# Side-chain swaps in a nanobody against peptidyl-prolyl cis-trans isomerase C

Target, peptidyl-prolyl cis-trans isomerase C: MANKVKASHILVDKHSQAEKIHDQVTKHNFSNLAKNFSTCPSRKKGGNLGEFGRGQMVKEFDKVVFAMEVGEISKPVKTKFGYHIIMRTK

Starting nanobody, numbered sequentially along its chain: QVQLVESGGGLVQAGGSLRLSCTASGYSFEELAMAWYRQAPGKERELVAAILLSGSTKYADSVKGRFTISRDNTKNTVSLQMDSLKPEDTAVYYCNAETLFKSPNGGHEFWGQGTQVTVSS

Backbone model:
């Protein structure tokens, strides 16, 4: 039961765009896709959000990332900010 | 702490225009999702317009084509241009900000104190 995770994300405005990214994303190209397509300032770090505990991120993101296995890449997750593709790295 | 300060409200005749402005401080503005809500007497607060980190916009159906939300990341402001105003647009208008990460000593969502817009016949 980890109280902290490390994750990256790609944030886009539209569900259809998120699905296209999800179809091609891998662990190895995640950073490049984030730099090219993400609307979040974290794109400058390949989508890296660093390490954080439960309750630090918005609820919908938090619920998904803490249920993911290390190395897993999520399906699109909707928040008020748009659609996230999340990769858990720890 | 995130602080939001609205301005630009007032009294205007139907068919007229107003521009609301909201200045944010205490957080990286580029990371804020910004929105305008309104609450008319006897009604629930409702979303009027939102603007995402990308600059993409969303509008309530009742204001589409008449209202325009915009943001200026160099001035840390979000604005709402309100044209072709109708009496039913009368409400207190609230600036809203939301953060992906919980802000220091706060939560994810922040509100201004509101500015009154009154549209007379």
């Amino acid at each position: 039961m980890a109280n902290k995770v490390k994750a990256s994300h790609i944030l886009v405005d539209k569900h259809s765009q998120a699905e296209k990214i999800h179809d091609q994303v891998t662990k190895h190209n995640f950073s490049n896709l984030a730099k090219n397509f993400s609307t979040c300032p974290s794109r400058k770090k390949g989508g890296n959000l660093g390490e954080f505990g439960r309750g630090q991120m918005v609820k919908e993101f938090d619920k998904v990332v803490f249920a993911m296995e290390v190395g897993e890449i999520s399906k699109p997750v909707k928040t008020k900010f748009g659609y996230h593709i999340i990769m858990r790295t720890k | 702490q995130v602080q939001l300060v609205e301005s630009g409200g007032g009294l205007v005749q139907a068919g007229g225009s107003l521009r609301l402005s909201c200045t944010a401080s205490g957080y990286s503005f580029e990371e804020l999702a910004m929105a305008w809500y309104r609450q008319a007497p006897g009604k629930e607060r409702e979303l009027v317009a939102a603007i995402l980190l990308s600059g993409s916009t969303k509008y309530a159906d009742s204001v589409k084509g008449r209202f325009t939300i915009s943001r200026d990341n160099t001035k840390n402001t979000v604005s709402l241009q309100m044209d072709s105003l109708k009496p039913e647009d009368t409400a207190v208008y609230y600036c809203n900000a939301e953060t992906l990460f919980k802000s220091p000593n706060g939560g994810h969502e922040f509100w201004g104190q509101g500015t009154q817009v009154t549209v007379s016949s």

Every structure and outcome here is a computed prediction, not a measurement.

Step 1. The binder's Phe101, in CDR3, rests against the target's Leu49, Phe52, Gln56 and Met57. Is Phe101→Met predicted to bind at least as well as the parent, the best design so far? Result: yes, it roughly matches, and the parent stays. Methionine loses Leu49 but keeps the others, so a flexible hydrophobic chain seems an adequate substitute.

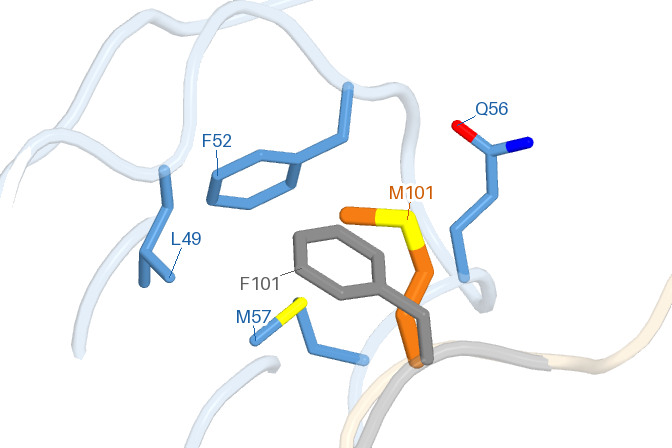
Phe101→Met beside Leu49, Phe52, Gln56 and Met57, with the old side chain gray, the new one orange and target residues blue. Here and below, any dashes link polar atoms that lie close in one sampled model; the text counts only contacts that most of the models share.

Step 2. Leu100 touches the target's Met57, Val58 and Phe81, and Lys102 lies along its Gln56. They form backbone hydrogen bonds to Val58 and Gln56, respectively. Is Leu100→Phe + Lys102→Leu stronger, weaker or unchanged? Result: predicted weaker, and discarded. Both bonds survive and Phe100 reaches further, but the binder's Phe101 loses the target's Phe52 and Gln56. The added ring may displace its neighbor, though neither swap is isolated here.

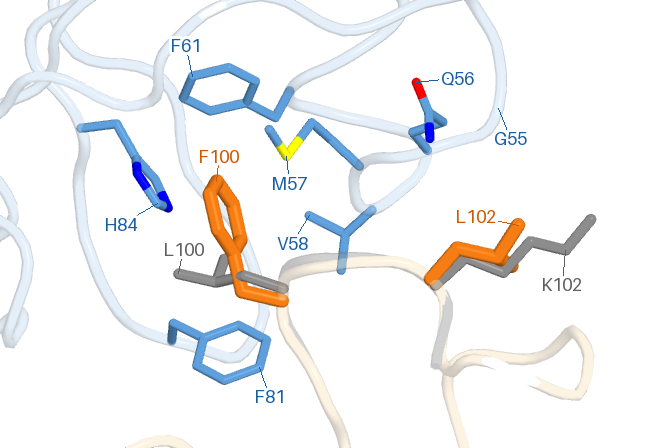
Leu100→Phe + Lys102→Leu near the target's Gln56, Met57, Val58 and Phe81.

Step 3. Ala33, in CDR1, touches the target's Phe81. Which way would Ala33→Val move binding? Result: upward, by prediction, and this becomes the parent. Valine keeps Phe81, while the binder's Leu53 gains the target's Cys40. A little more hydrophobic bulk probably fills space beside the ring.

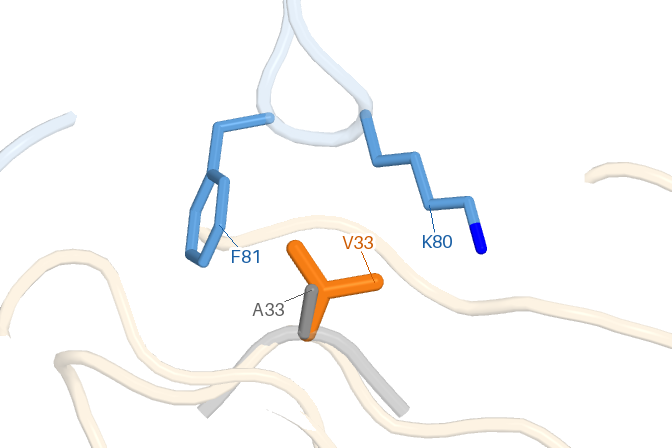
Ala33→Val beside the target's Lys80 and Phe81.

Step 4. Leu100 now also contacts the target's His84, while Phe101 covers its original patch. Does Leu100→Ile + Phe101→Val raise, lower or preserve binding? Result: it lowers predicted binding sharply and is dropped. Ile100 keeps only the target's Phe81 and the backbone bond, and Val101 only Met57. These side chains, branched close to the backbone, probably lack the reach.

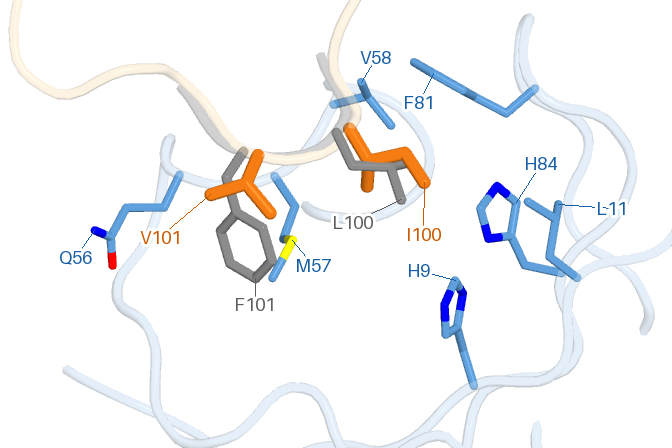
Leu100→Ile + Phe101→Val near the target's Met57, Val58, Phe81 and His84.

Step 5. Glu30 sits against the target's Pro41, Thr99 grazes its Val58 and Phe81, and Phe101 lies on its patch around Met57. What would you anticipate from Glu30→Arg + Thr99→Pro + Phe101→Tyr? Result: a large predicted decline, so the parent stays. Tyr101 hydrogen-bonds to the target's Gln56 but loses Leu49 and Phe52. Arg30 only skims Pro41, and the binder's His108 leaves Met57 and Val58. CDR3 may have shifted, but no single swap can be blamed.

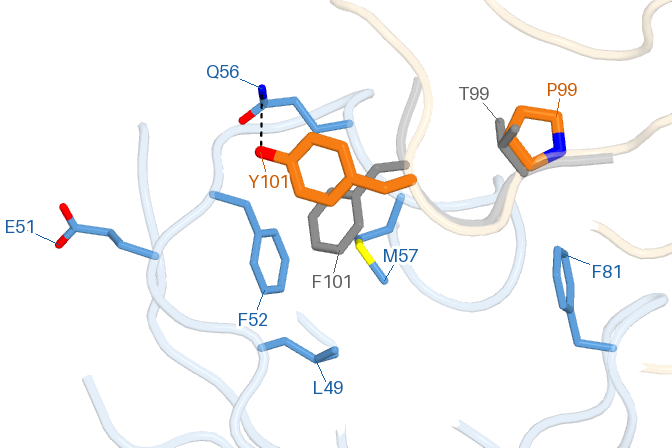
Phe101→Tyr and Thr99→Pro near the target's Phe52, Gln56, Met57 and Phe81.

Step 6. Ser56, in CDR2, hydrogen-bonds to the target's Asp13. What does Ser56→Gln mean for target engagement? Result: essentially no predicted change, and serine stays. Glutamine touches Asp13 without the hydrogen bond, suggesting that this bond is replaceable.

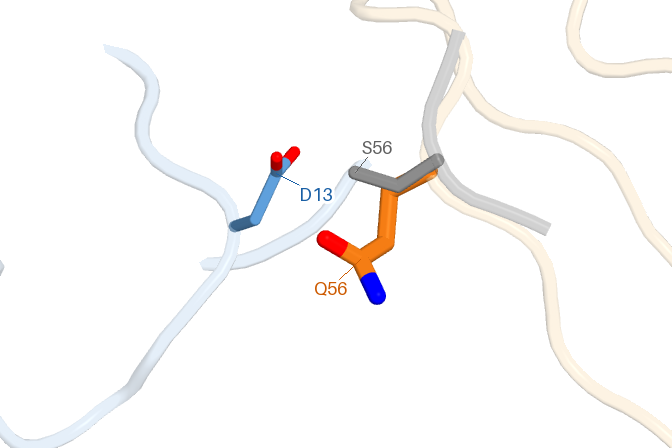
Ser56→Gln beside the target's Asp13.

Step 7. Glu31 contacts the target's Pro41, and Val33 its Phe81. Does Glu31→Asp + Val33→Leu at least equal the parent? Result: yes, the prediction is about level, and the parent stays. Leu33 adds the target's Lys80, while Asp31 only brushes Pro41 and Phe81. The binder's Glu30 gains a salt bridge to Lys44 as its Glu109 loses one to Lys80, so gains and losses may cancel.

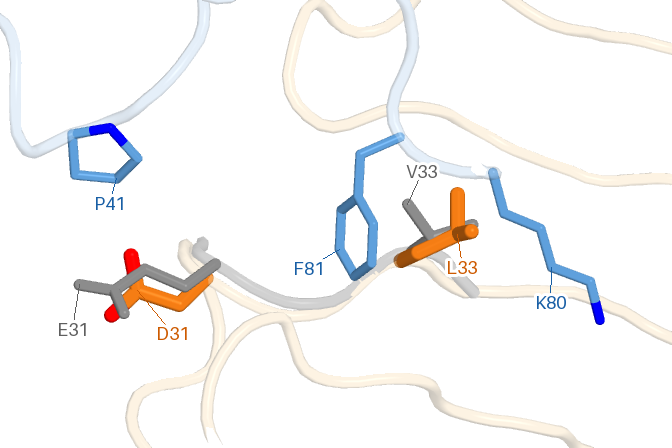
Val33→Leu + Glu31→Asp near the target's Pro41, Lys80 and Phe81.

Step 8. Leu100 nestles among the target's Met57, Val58, Phe81 and His84. Is Leu100→Phe alone stronger, weaker or unchanged? Result: predicted weaker, so leucine stays. The ring adds the target's His9, Leu49 and Phe61, but the binder's Phe101 again loses Gln56. The extra contacts may come at the cost of crowding the loop.

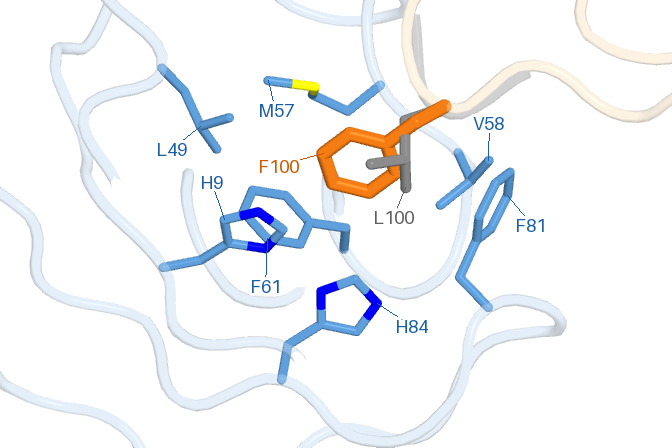
Leu100→Phe among the target's His9, Leu49, Met57, Phe61 and Phe81.

Step 9. Ser54 hydrogen-bonds to the target's Asp13 and touches its Thr39. Which way would Ser54→Asp move binding? Result: steeply downward in the prediction, so serine stays. The model finds no reliable placement for the binder. Aspartate probably both removes a hydrogen-bond donor and repels Asp13.

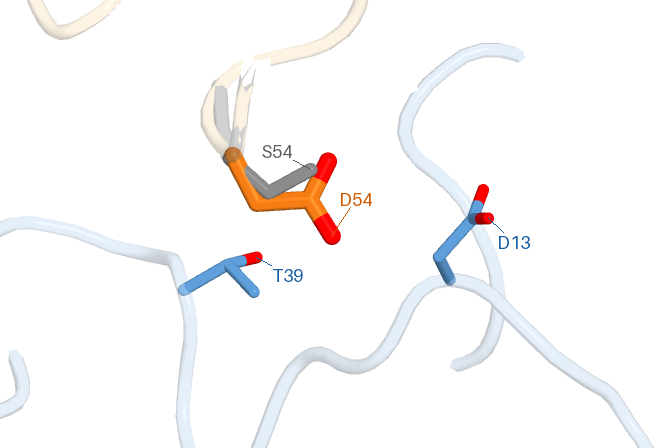
Ser54→Asp beside the target's Asp13 and Thr39.

Step 10. Glu31 leans on the target's Pro41. Does Glu31→Leu raise, lower or preserve binding? Result: it lowers predicted binding and is dropped. Leucine still touches Pro41, so the contacts do not explain the decline.

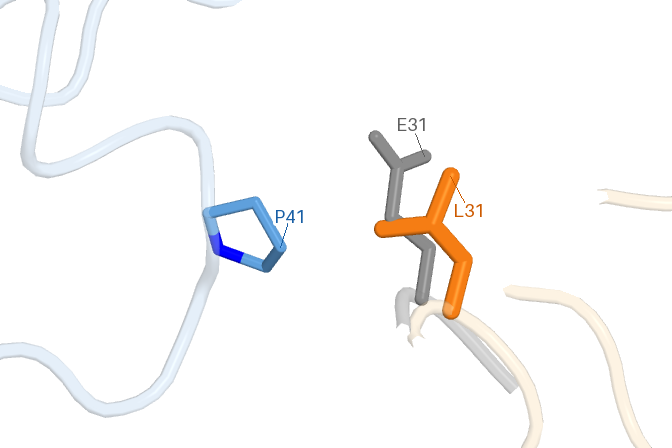
Glu31→Leu beside the target's Pro41.

Step 11. Thr57, in CDR2, has no lasting target contact, while Phe101 meets the target's Leu49, Phe52, Gln56 and Met57. What would you anticipate from Thr57→Pro + Phe101→Met? Result: a predicted improvement, giving a new parent. Pro57 also stays off the target, Met101 keeps all but Leu49, and the binder's His108 gains a hydrogen bond to the Gln56 backbone. Methionine alone was neutral on an earlier parent, so proline may help by stiffening CDR2, though it is never tested alone.

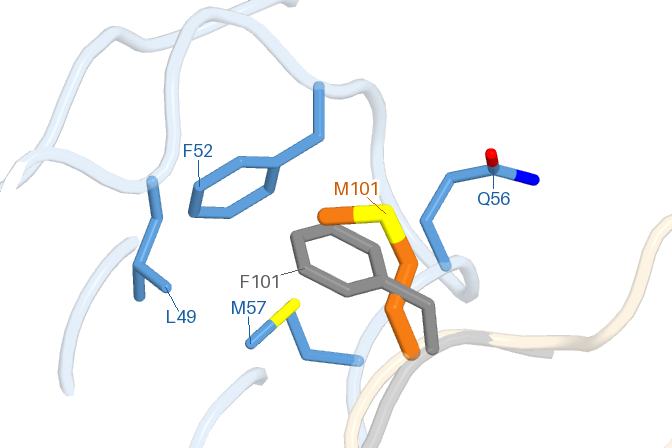
Phe101→Met near the target's Leu49, Phe52, Gln56 and Met57.

Step 12. Leu100 still touches the target's Met57, Val58, Phe81 and His84, now with Met101 next door. What does Leu100→Phe mean for engagement here? Result: predicted engagement weakens, and leucine stays. The ring again adds contacts, but Met101 loses the target's Phe52 and His108 loses its new hydrogen bond. Even beside a flexible neighbor, phenylalanine seems too bulky.

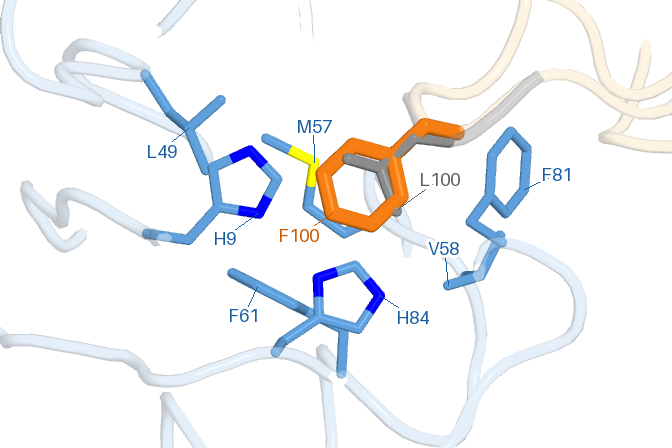
Leu100→Phe among the target's Met57, Val58, Phe61, Phe81 and His84.

Step 13. Ser54 bonds to the target's Asp13, Lys102 pairs with its Gln56 backbone, and Ser103 makes no stable contact. Does Ser54→Arg + Lys102→Arg + Ser103→Gly at least equal the parent? Result: no, it is predicted to fall far short and is discarded. Arg102 adds a hydrogen bond to the target's Gly55 backbone, and Gly103 stays clear. Arg54 keeps Thr39 but loses the Asp13 bond despite its opposite charge. That loss is a plausible cause, echoing step 9, but is not isolated.

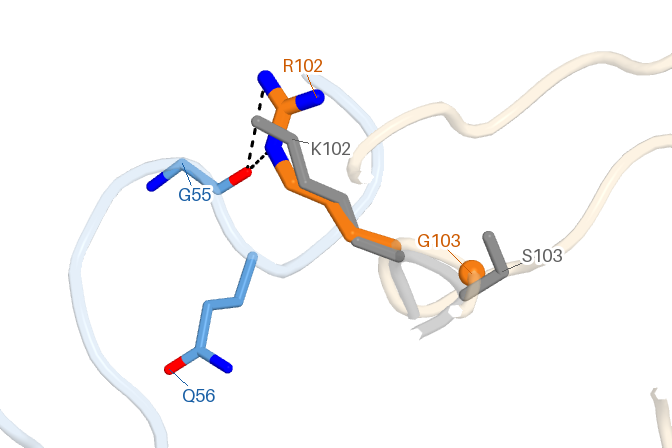
Lys102→Arg and Ser103→Gly near the target's Gly55 and Gln56.

Step 14. Glu31 touches the target's Pro41, Ser56 bonds to its Asp13, and Glu98 contacts its Phe81 and forms a salt bridge with Lys80. Is Glu31→Ala + Ser56→Tyr + Glu98→Arg stronger, weaker or unchanged? Result: predicted stronger, and all three are carried forward. Tyr56 lies against the target's Asp13 and Lys14, Ala31 grazes Pro41 and Phe81, and the binder's Leu52 gains Phe81. Arg98 touches Lys80 and Phe81, although it shares the lysine's charge. Broader packing may outweigh the lost polar bonds, but the credit belongs to the set.

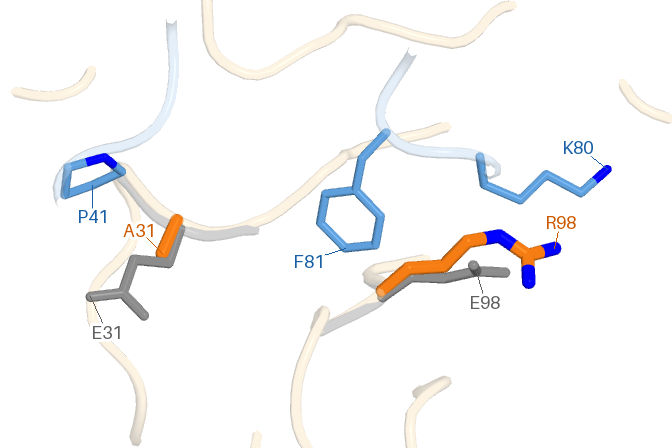
Glu98→Arg and Glu31→Ala near the target's Pro41, Lys80 and Phe81.

Step 15. Leu52 touches the target's Asp13 and Phe81, Tyr56 its Asp13 and Lys14, and Leu100 its pocket by Met57. Which way would Leu52→Phe + Tyr56→Lys + Leu100→Gly move binding? Result: far downward by prediction, so the parent stays. No dependable binding arrangement emerges. Glycine would leave the pocket empty, though the other swaps may contribute.

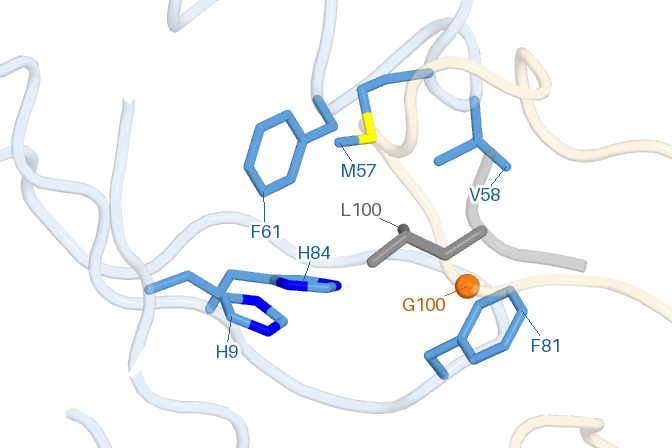
Leu100→Gly, laid onto the parent's pose, near the target's Met57, Val58, Phe81 and His84.

Step 16. Leu53, in CDR2, sits among the target's Leu11, Thr39, Cys40 and Phe81. Does Leu53→Glu raise, lower or preserve binding? Result: it greatly lowers predicted binding and is dropped. The binder's position becomes uncertain, probably because burying a charge on this mostly nonpolar patch is costly.

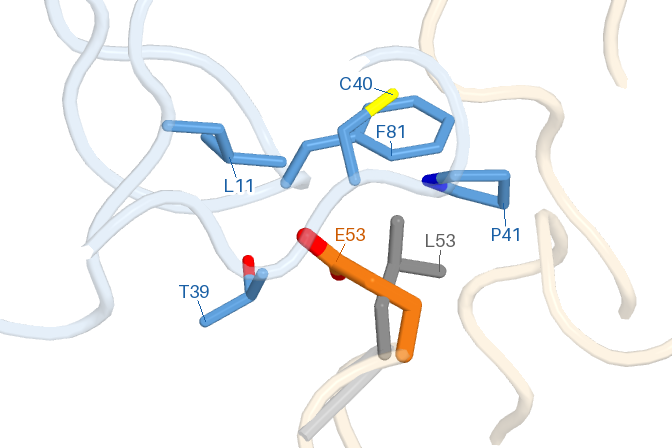
Leu53→Glu, laid onto the parent's pose, near the target's Leu11, Thr39, Cys40 and Phe81.

Step 17. Leu100 fills the space by the target's Met57, Val58, Phe81 and His84. What would you anticipate from Leu100→Glu? Result: a large predicted decline, so leucine stays. The model cannot settle on a complex. A carboxylate would have to shed water here, probably with little compensation.

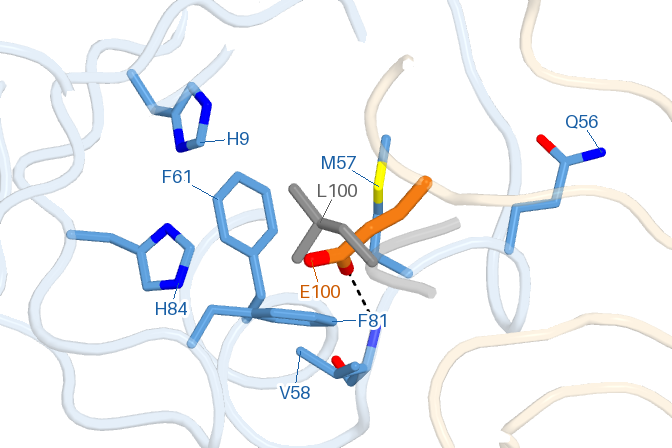
Leu100→Glu among the target's Met57, Val58, Phe81 and His84.

Step 18. Val33 touches the target's Phe81, Tyr56 its Asp13 and Lys14, and Arg98 its Lys80 and Phe81. What does Val33→Ala + Tyr56→Ser + Arg98→Glu mean for engagement? Result: much weaker predicted engagement, and the parent stays. The hydrogen bond to Asp13 and the salt bridge to Lys80 return. However, position 56 loses Lys14, position 98 loses Phe81, and the binder's Glu30 and Leu53 lose the target's Pro41 and Leu11, respectively. The restored bonds apparently cannot replace that packing.

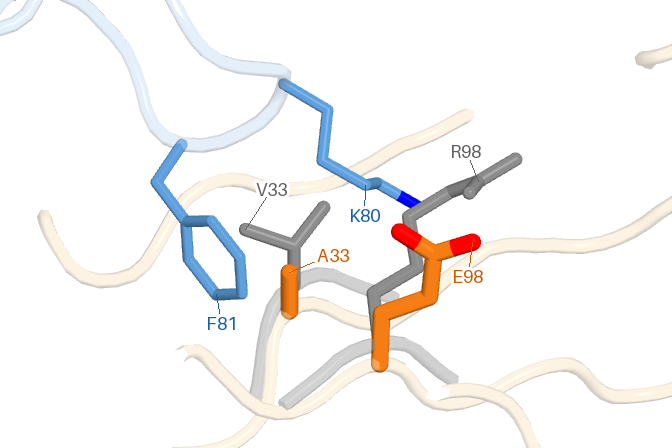
Arg98→Glu and Val33→Ala near the target's Lys80 and Phe81.

The best design comes from step 14 and carries Glu31→Ala + Ala33→Val + Ser56→Tyr + Thr57→Pro + Glu98→Arg + Phe101→Met. It is predicted to bind far better than the start, with a confidently modelled interface.

Final sequence: QVQLVESGGGLVQAGGSLRLSCTASGYSFEALVMAWYRQAPGKERELVAAILLSGYPKYADSVKGRFTISRDNTKNTVSLQMDSLKPEDTAVYYCNARTLMKSPNGGHEFWGQGTQVTVSS

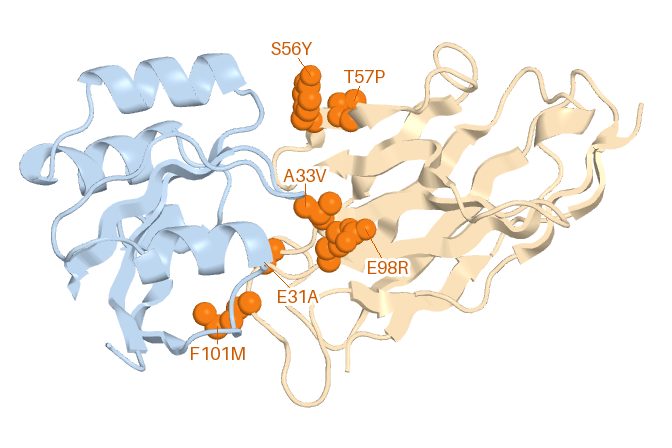
The final complex, with the target pale blue, the binder pale orange and the side chains that differ from the start as orange spheres.

What does this target want? The predictions favor hydrophobic packing around its Phe81 and Met57, carried by the binder's Leu53 and Leu100, with valine at 33 and methionine or phenylalanine at 101. They favor a small hydrogen-bond donor, serine, at binder position 54 facing the target's Asp13. The best design also keeps backbone bonds from positions 100 and 102 to the target's Val58 and Gln56. Pro57, and the set of Ala31, Tyr56 and Arg98, are supported only in combination.

The predictions disfavor acidic residues at binder positions 53, 54 and 100, phenylalanine at 100 and leucine at 31. They reward a close fit more consistently than extra contacts or a salt bridge to the target's Lys80.